Scientist: Which surface of the phosphohistidine phosphatase SixA does this 64-residue minibinder cover?

The target sequence is: MRLYLVQHGKSLSEAEDPRRPLSPEGREETQRMADWLRELGIRVPEIWHSTKLRARETAEILAEALGARTVEKEGLAPLDDPLPVAEVLKDRAEDLLIAGHLPFLSRLTSLLLTGDPEKEVVKFRFSGCLALLREDFWRMDWFLKPELRR

The starting binder is: MPLPPPPPGDPEALRAWRAYLEIRDALYPPEEREALDRHYARRLASGSVDYQRIVREAEYYADQ

Backbone model:
């Protein structure tokens, strides 16, 4: 089972717009990542995202490029406990993409790979995509950043 | 519950705790501060994170 973790794209500040949508730069970087994942032949049936507008917009850009449906989920907010999601993923058969936030995605990654959510092993980037593979245990497959594709 | 200050005798930890309060008040809206304090207080109590890491995370993740 493959799990893709995407940090939401750069967003407007609360002062600029209280809903904090993706900024023009955030949309461009997210579109670039979405196109890259499509070119790599990545397919997922669904993309989970948090209730935050910036996560939903990130998921929508990715879903259009990958032919996936979006699913809004509780428990994916920046400060949520990663353990409930890790338990759901333990026995999931279908590949999945989650569009979310830090520190949640970092703590989820650390929990899956090491059993310790505090043992930081990946430095995420806006619109960056981490690929994890679960066979008999979870392994890091790759990490892509928008600046690596011009 | 606010993030507890460190015990006396660790000036580096005291500086980091004060820096956290400044970062929280500068970068986080008032309605999010209690949840942020609880999040870090829980992780600090587990012994897996220290005040310096809390400062770095709070500053780095403020736009999440």

Colleague: It covers a hydrophobic patch formed by the target's Leu79, Leu102 and Pro103, with charged residues such as Glu14, Arg107 and Glu118 around it. The binder's last residue meets a polar cluster of target Gln7, His8, Arg54 and His101. Every structure and binding outcome here is computed, and none is measured.

Scientist: Predict what p.Arg43Glu does to complex formation.

Colleague: Complex formation is predicted to be disfavoured. Arg43, in the binder's second helix, lies against target Arg107 and forms a salt bridge with target Glu118. With glutamate, the binder cannot be placed reliably. An acid might suit Arg107, but it gives up the bridge and probably repels Glu118.

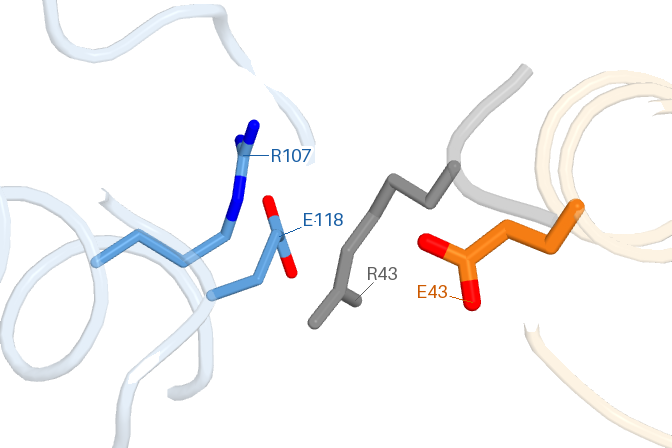
The p.Arg43Glu site, with the old side chain gray, the new one orange, and target Arg107 and Glu118 blue. In every panel, a dashed line is a polar contact in that particular model; the text goes by what most predictions agree on, which may be fewer bonds.

Scientist: Rate p.Pro29Arg: helps, hurts, or neutral?

Colleague: Neutral, by prediction. The binder's loop proline rests on target Glu14. Arginine keeps that contact and adds a salt bridge, while binder Val49 leaves target Glu118. Water may compete for the new charge pair, limiting its value. The starting design remains the running best.

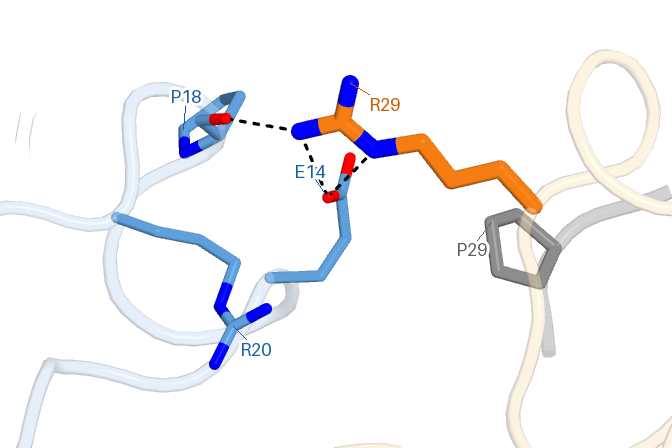
The p.Pro29Arg site with target Glu14, Pro18 and Arg20.

Scientist: Evaluate the effect of p.Glu57Leu on affinity.

Colleague: Predicted affinity decreases. Glu57, in the binder's third helix, only grazes target Pro103, and leucine finds no lasting partner. Elsewhere, binder Glu32 pairs with target Lys52, binder His39 replaces Arg43 against target Arg107, and binder Val49 leaves target Glu118. These changes don't clearly explain the decline.

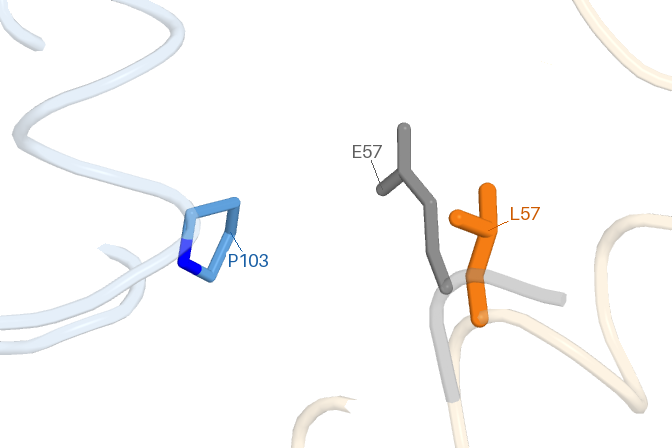
The p.Glu57Leu site with target Pro103.

Scientist: Any binding benefit from p.His39Arg + p.Arg42Val?

Colleague: None. The pair is a predicted liability. In the binder's second helix, His39 sits against target Leu79. Arginine trades that for a salt bridge to target Glu118 and comes near the like charge of target Arg107. The binder shifts, and its Arg43 loses contact with Arg107. Position 42 has no steady contact with either side chain, though its mutation could still contribute.

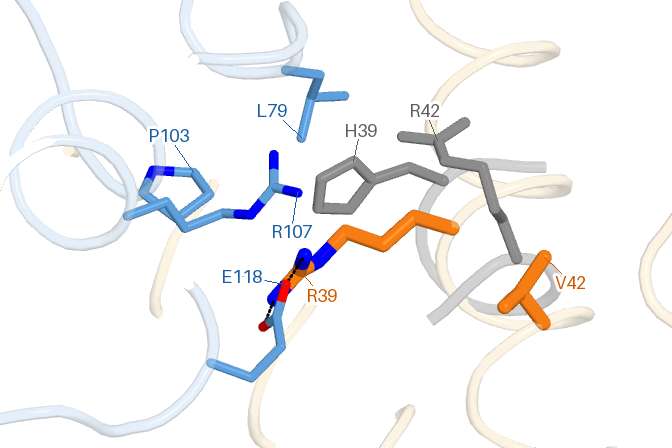
The p.His39Arg + p.Arg42Val sites with target Leu79, Pro103, Arg107 and Glu118.

Scientist: Should I expect p.Leu36Ile + p.Gln64Phe to boost binding?

Colleague: No, expect a decline. Binder Leu36 normally touches target Leu79, while the terminal Gln64 hydrogen-bonds to target Gln7 and the Leu102 backbone, and through its own backbone to target His8, Arg54 and His101. The variant has no dependable binding mode. Phenylalanine's ring cannot replace the side-chain hydrogen bonds, but this pair alone can't show which mutation is responsible.

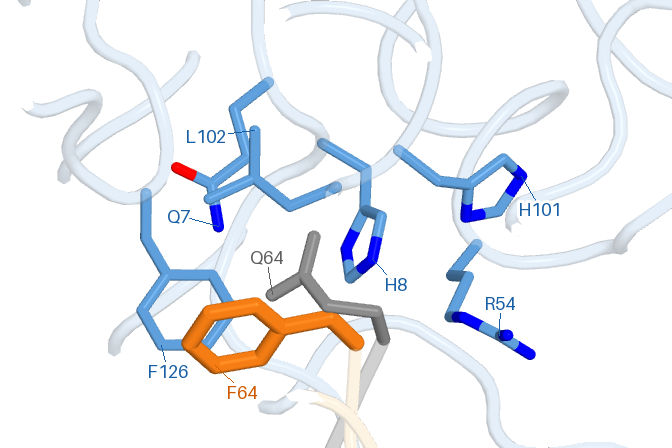
The p.Gln64Phe site with target Gln7, His8, Arg54, His101, Leu102 and Phe126.

Scientist: Predict the outcome of p.Leu36Ile alone.

Colleague: It is predicted to leave complex formation about the same. Isoleucine reaches from the second helix to target Leu79, as leucine does. That points to p.Gln64Phe as the likely problem in the previous variant. Neither mutation is carried forward.

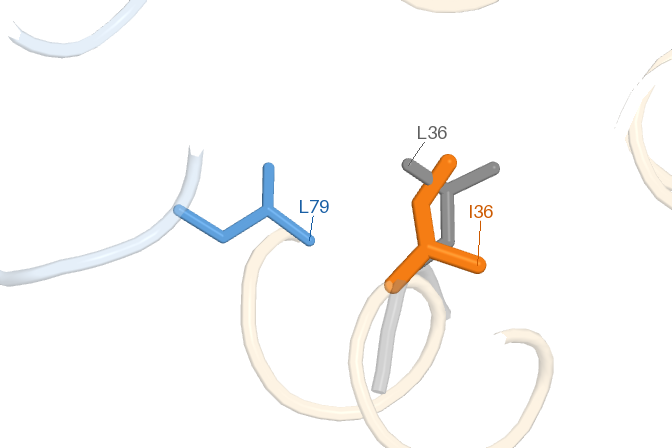
The p.Leu36Ile site with target Leu79.

Scientist: How would you rate p.Pro29Tyr + p.Arg43His?

Colleague: It hurts badly in the prediction. The original residues contact target Glu14 and Glu118, respectively, and no convincing complex emerges after the swap. Histidine is shorter than arginine and mostly uncharged, so losing the Glu118 bridge is a plausible cause, although the loop tyrosine may add to the damage.

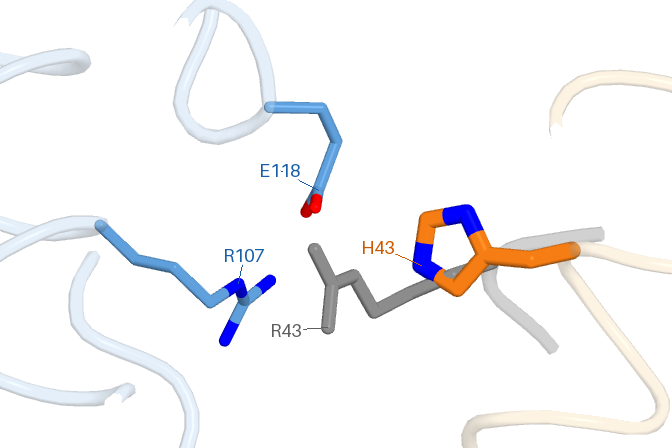
The p.Arg43His site with target Arg107 and Glu118.

Scientist: What does p.Ala35Leu + p.Arg53Asn do to affinity?

Colleague: Modelled affinity decreases. Binder Ala35, in the second helix, just brushes target Leu79. Binder Arg53, in the third, holds target Glu118 by both a salt bridge and a hydrogen bond to its backbone. The variant's placement is uncertain. Short, neutral asparagine probably cannot reproduce that grip, but the leucine's effect isn't separated out.

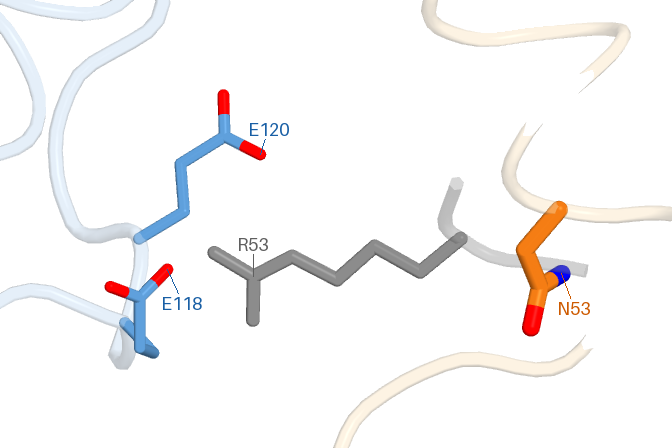
The p.Arg53Asn site with target Glu118 and Glu120.

Scientist: Is there any benefit from p.His39Glu + p.Arg42Met?

Colleague: None, it's a computed liability. Of these binder residues, only His39 has a steady contact to lose, with target Leu79, and the variant finds no reliable fit. A carboxylate may be unwelcome beside that leucine, even with target Arg107 nearby. Again, position 42 changes too, so the blame is unresolved.

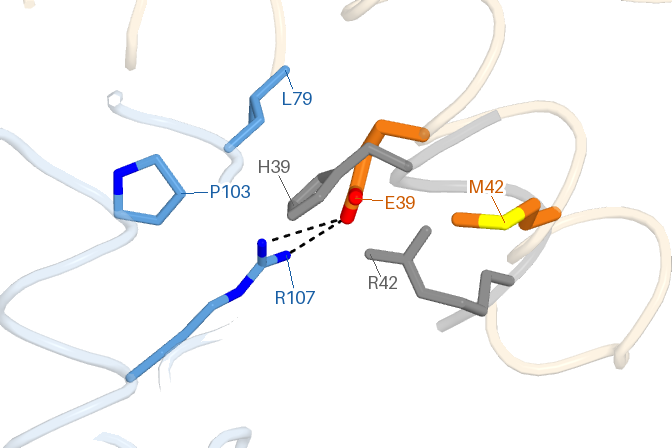
The p.His39Glu + p.Arg42Met sites with target Leu79, Pro103 and Arg107.

Scientist: Should I expect stronger binding with p.Tyr61Ile?

Colleague: No, expect it to weaken. Tyr61, in the binder's third helix, lies across target Leu102 and Pro103, and with isoleucine the complex is poorly defined. Hydrophobicity alone seems insufficient here, and the reach and broad face of the ring probably matter.

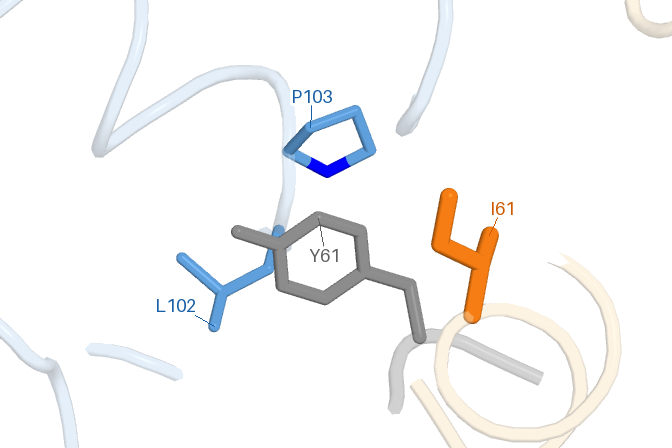
The p.Tyr61Ile site with target Leu102 and Pro103.

Scientist: Predict how p.Ala62Gln affects complex formation.

Colleague: It is predicted to be essentially unaffected. In the binder's tail, alanine and glutamine both merely skim target Arg20, so the longer polar side chain finds nothing new to hold. The running best is still the starting design.

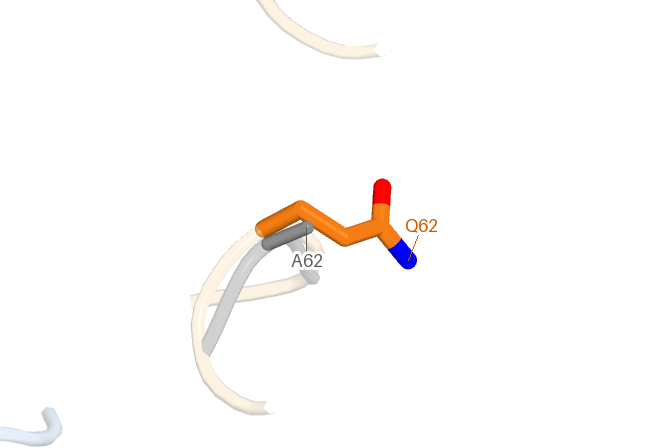
The p.Ala62Gln site, with no target residue near enough to be drawn.

Scientist: Does p.His39Phe help, hurt, or do neither?

Colleague: It's predicted to help, and it becomes the running best. Where histidine contacts only target Leu79, phenylalanine also reaches target Pro103 and Arg107. Binder Arg43 stops packing against Arg107, and binder Val49 leaves target Glu118. A larger, nonpolar ring plausibly fills this patch better, which also fits the poor showing of the variants with a charge here.

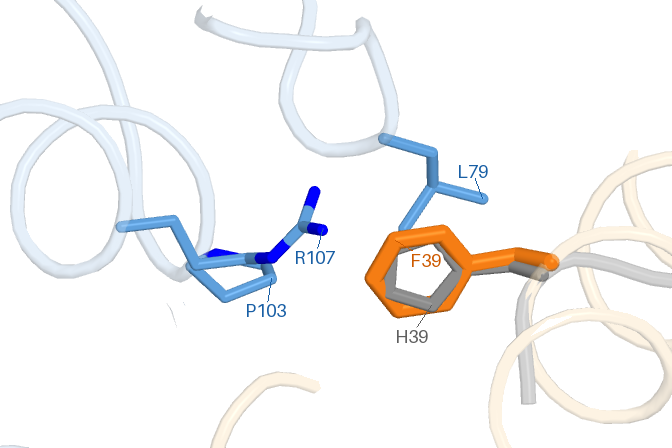
The p.His39Phe site with target Leu79, Pro103 and Arg107.

Scientist: With Phe39 in place, evaluate p.Arg43Ala + p.Arg53Phe.

Colleague: Predicted affinity falls steeply. Both binder arginines form salt bridges with target Glu118, neither replacement can, and no trustworthy arrangement remains. Their shares can't be separated, but the extra packing at position 39 apparently cannot make up for losing both.

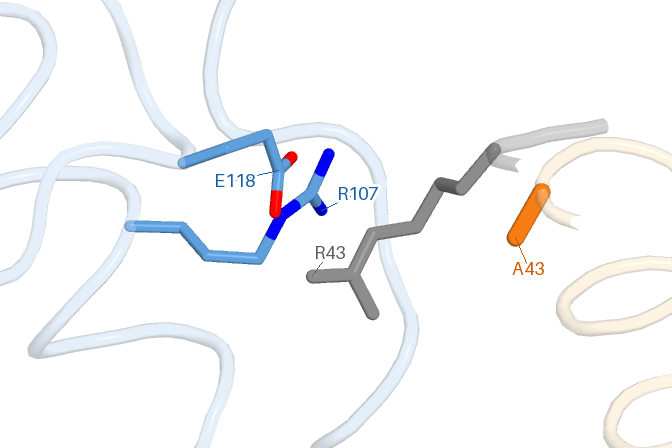
The p.Arg43Ala site with target Arg107 and Glu118.

Scientist: Any binding benefit from p.Ala35Phe + p.Arg53Val?

Colleague: None. It's predicted to be a liability. Binder Phe35 does settle against target Leu79, which alanine hardly reaches, but Val53 loses the arginine's salt bridge and hydrogen bond to target Glu118. The likeliest reading is that this loss outweighs any gain in packing.

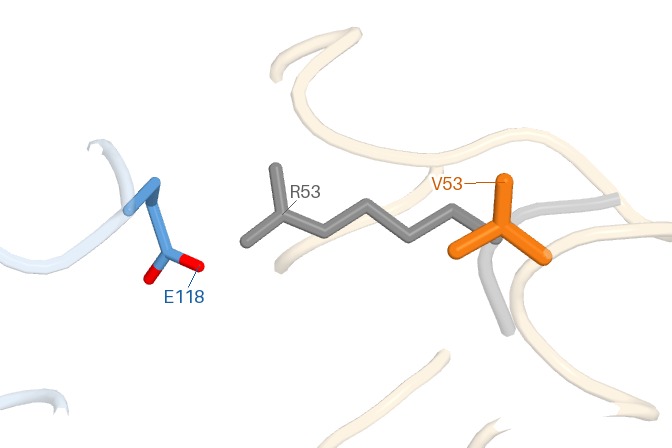
The p.Arg53Val site with target Glu118.

Scientist: Should I expect a boost from p.Phe39Thr?

Colleague: No, expect a large decline. The ring that spans target Leu79, Pro103 and Arg107 is gone, and the binder has no well-defined position. Threonine is small, polar and less suited to a helix, so it probably leaves the patch unfilled.

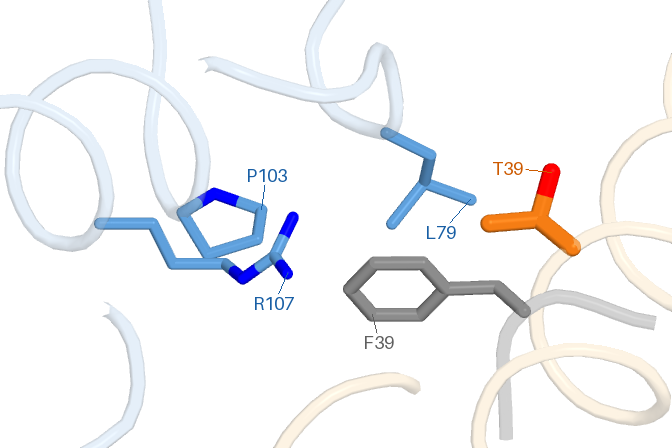
The p.Phe39Thr site with target Leu79, Pro103 and Arg107.

Scientist: Predict the outcome of p.Tyr60Glu + p.Gln64Glu.

Colleague: Complex formation is predicted to be strongly favoured, and both join Phe39 in the running best. In the binder's third helix, Tyr60 scarcely meets target Lys123, whereas Glu60 forms a salt bridge with it. Binder Glu64 keeps the hydrogen-bond partners of glutamine, but now bonds to target His8 through its side chain, and adds packing against target Gln7, Pro78 and His101.

Elsewhere, binder Arg53 and Arg56 gain salt bridges to target Glu120, while binder Asp63 leaves target Phe126. A carboxylate plausibly suits a cluster of histidines and arginine, just as another complements the lysine, but neither mutation can be credited alone.

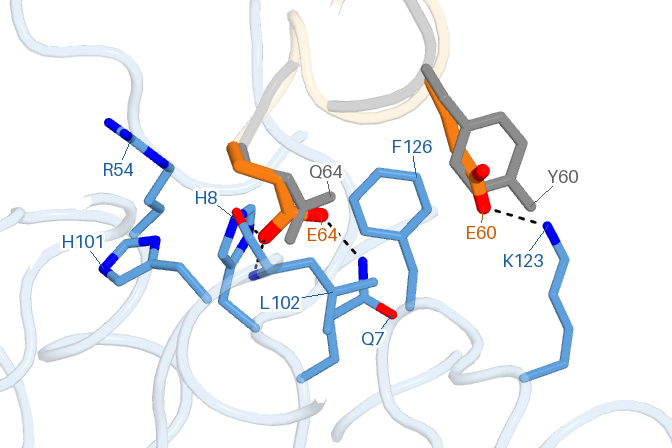
The p.Tyr60Glu + p.Gln64Glu sites with target Gln7, His8, Arg54, His101, Leu102, Lys123 and Phe126.

Scientist: Rate p.Arg43Val on that background.

Colleague: It's predicted to hurt. Binder Arg43 leans on target Arg107 and bridges to target Glu118, while valine makes only glancing contact with Glu118. Binder Val49 takes over from Ser48 against that glutamate. Relieving the repulsion from Arg107 seems not to repay the lost bridge and packing.

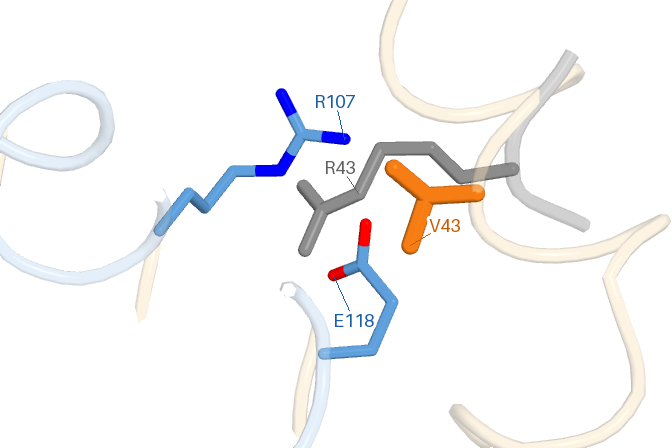
The p.Arg43Val site with target Arg107 and Glu118.

Scientist: Which design is best overall?

Colleague: The one carrying p.His39Phe + p.Tyr60Glu + p.Gln64Glu. It is predicted to bind far better than the start, and its interface is modelled with confidence.

Its sequence is: MPLPPPPPGDPEALRAWRAYLEIRDALYPPEEREALDRFYARRLASGSVDYQRIVREAEEYADE

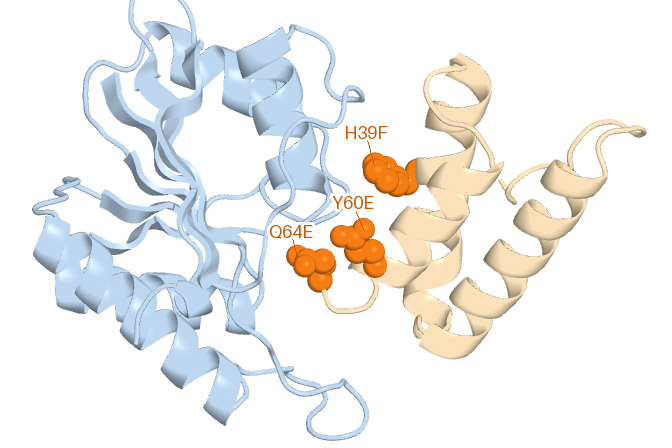
The whole final complex, with the target pale blue, the binder pale orange, and the side chains from p.His39Phe + p.Tyr60Glu + p.Gln64Glu as orange spheres.

Scientist: So what does this target want from a binder?

Colleague: The predictions favour aromatic rings on the hydrophobic patch: binder Phe39 against target Leu79, Pro103 and Arg107, and binder Tyr61 across target Leu102 and Pro103. Binder position 36 accepts either leucine or isoleucine.

Around that patch they favour complementary charges. Binder Arg43 and Arg53 hold target Glu118, though the case for Arg53 rests on paired mutations. Glutamates at binder positions 60 and 64 are favoured together, one facing target Lys123 and the other the polar cluster around target His8.

They argue against replacing either arginine, against smaller branched side chains in place of the rings, and, less directly, against a charge at position 39 or phenylalanine at 64. An added contact is no guarantee, since a salt bridge to target Glu14 brings no predicted gain. Nor is a residue with little contact necessarily free to change, since the predictions favour keeping binder Glu57 over leucine.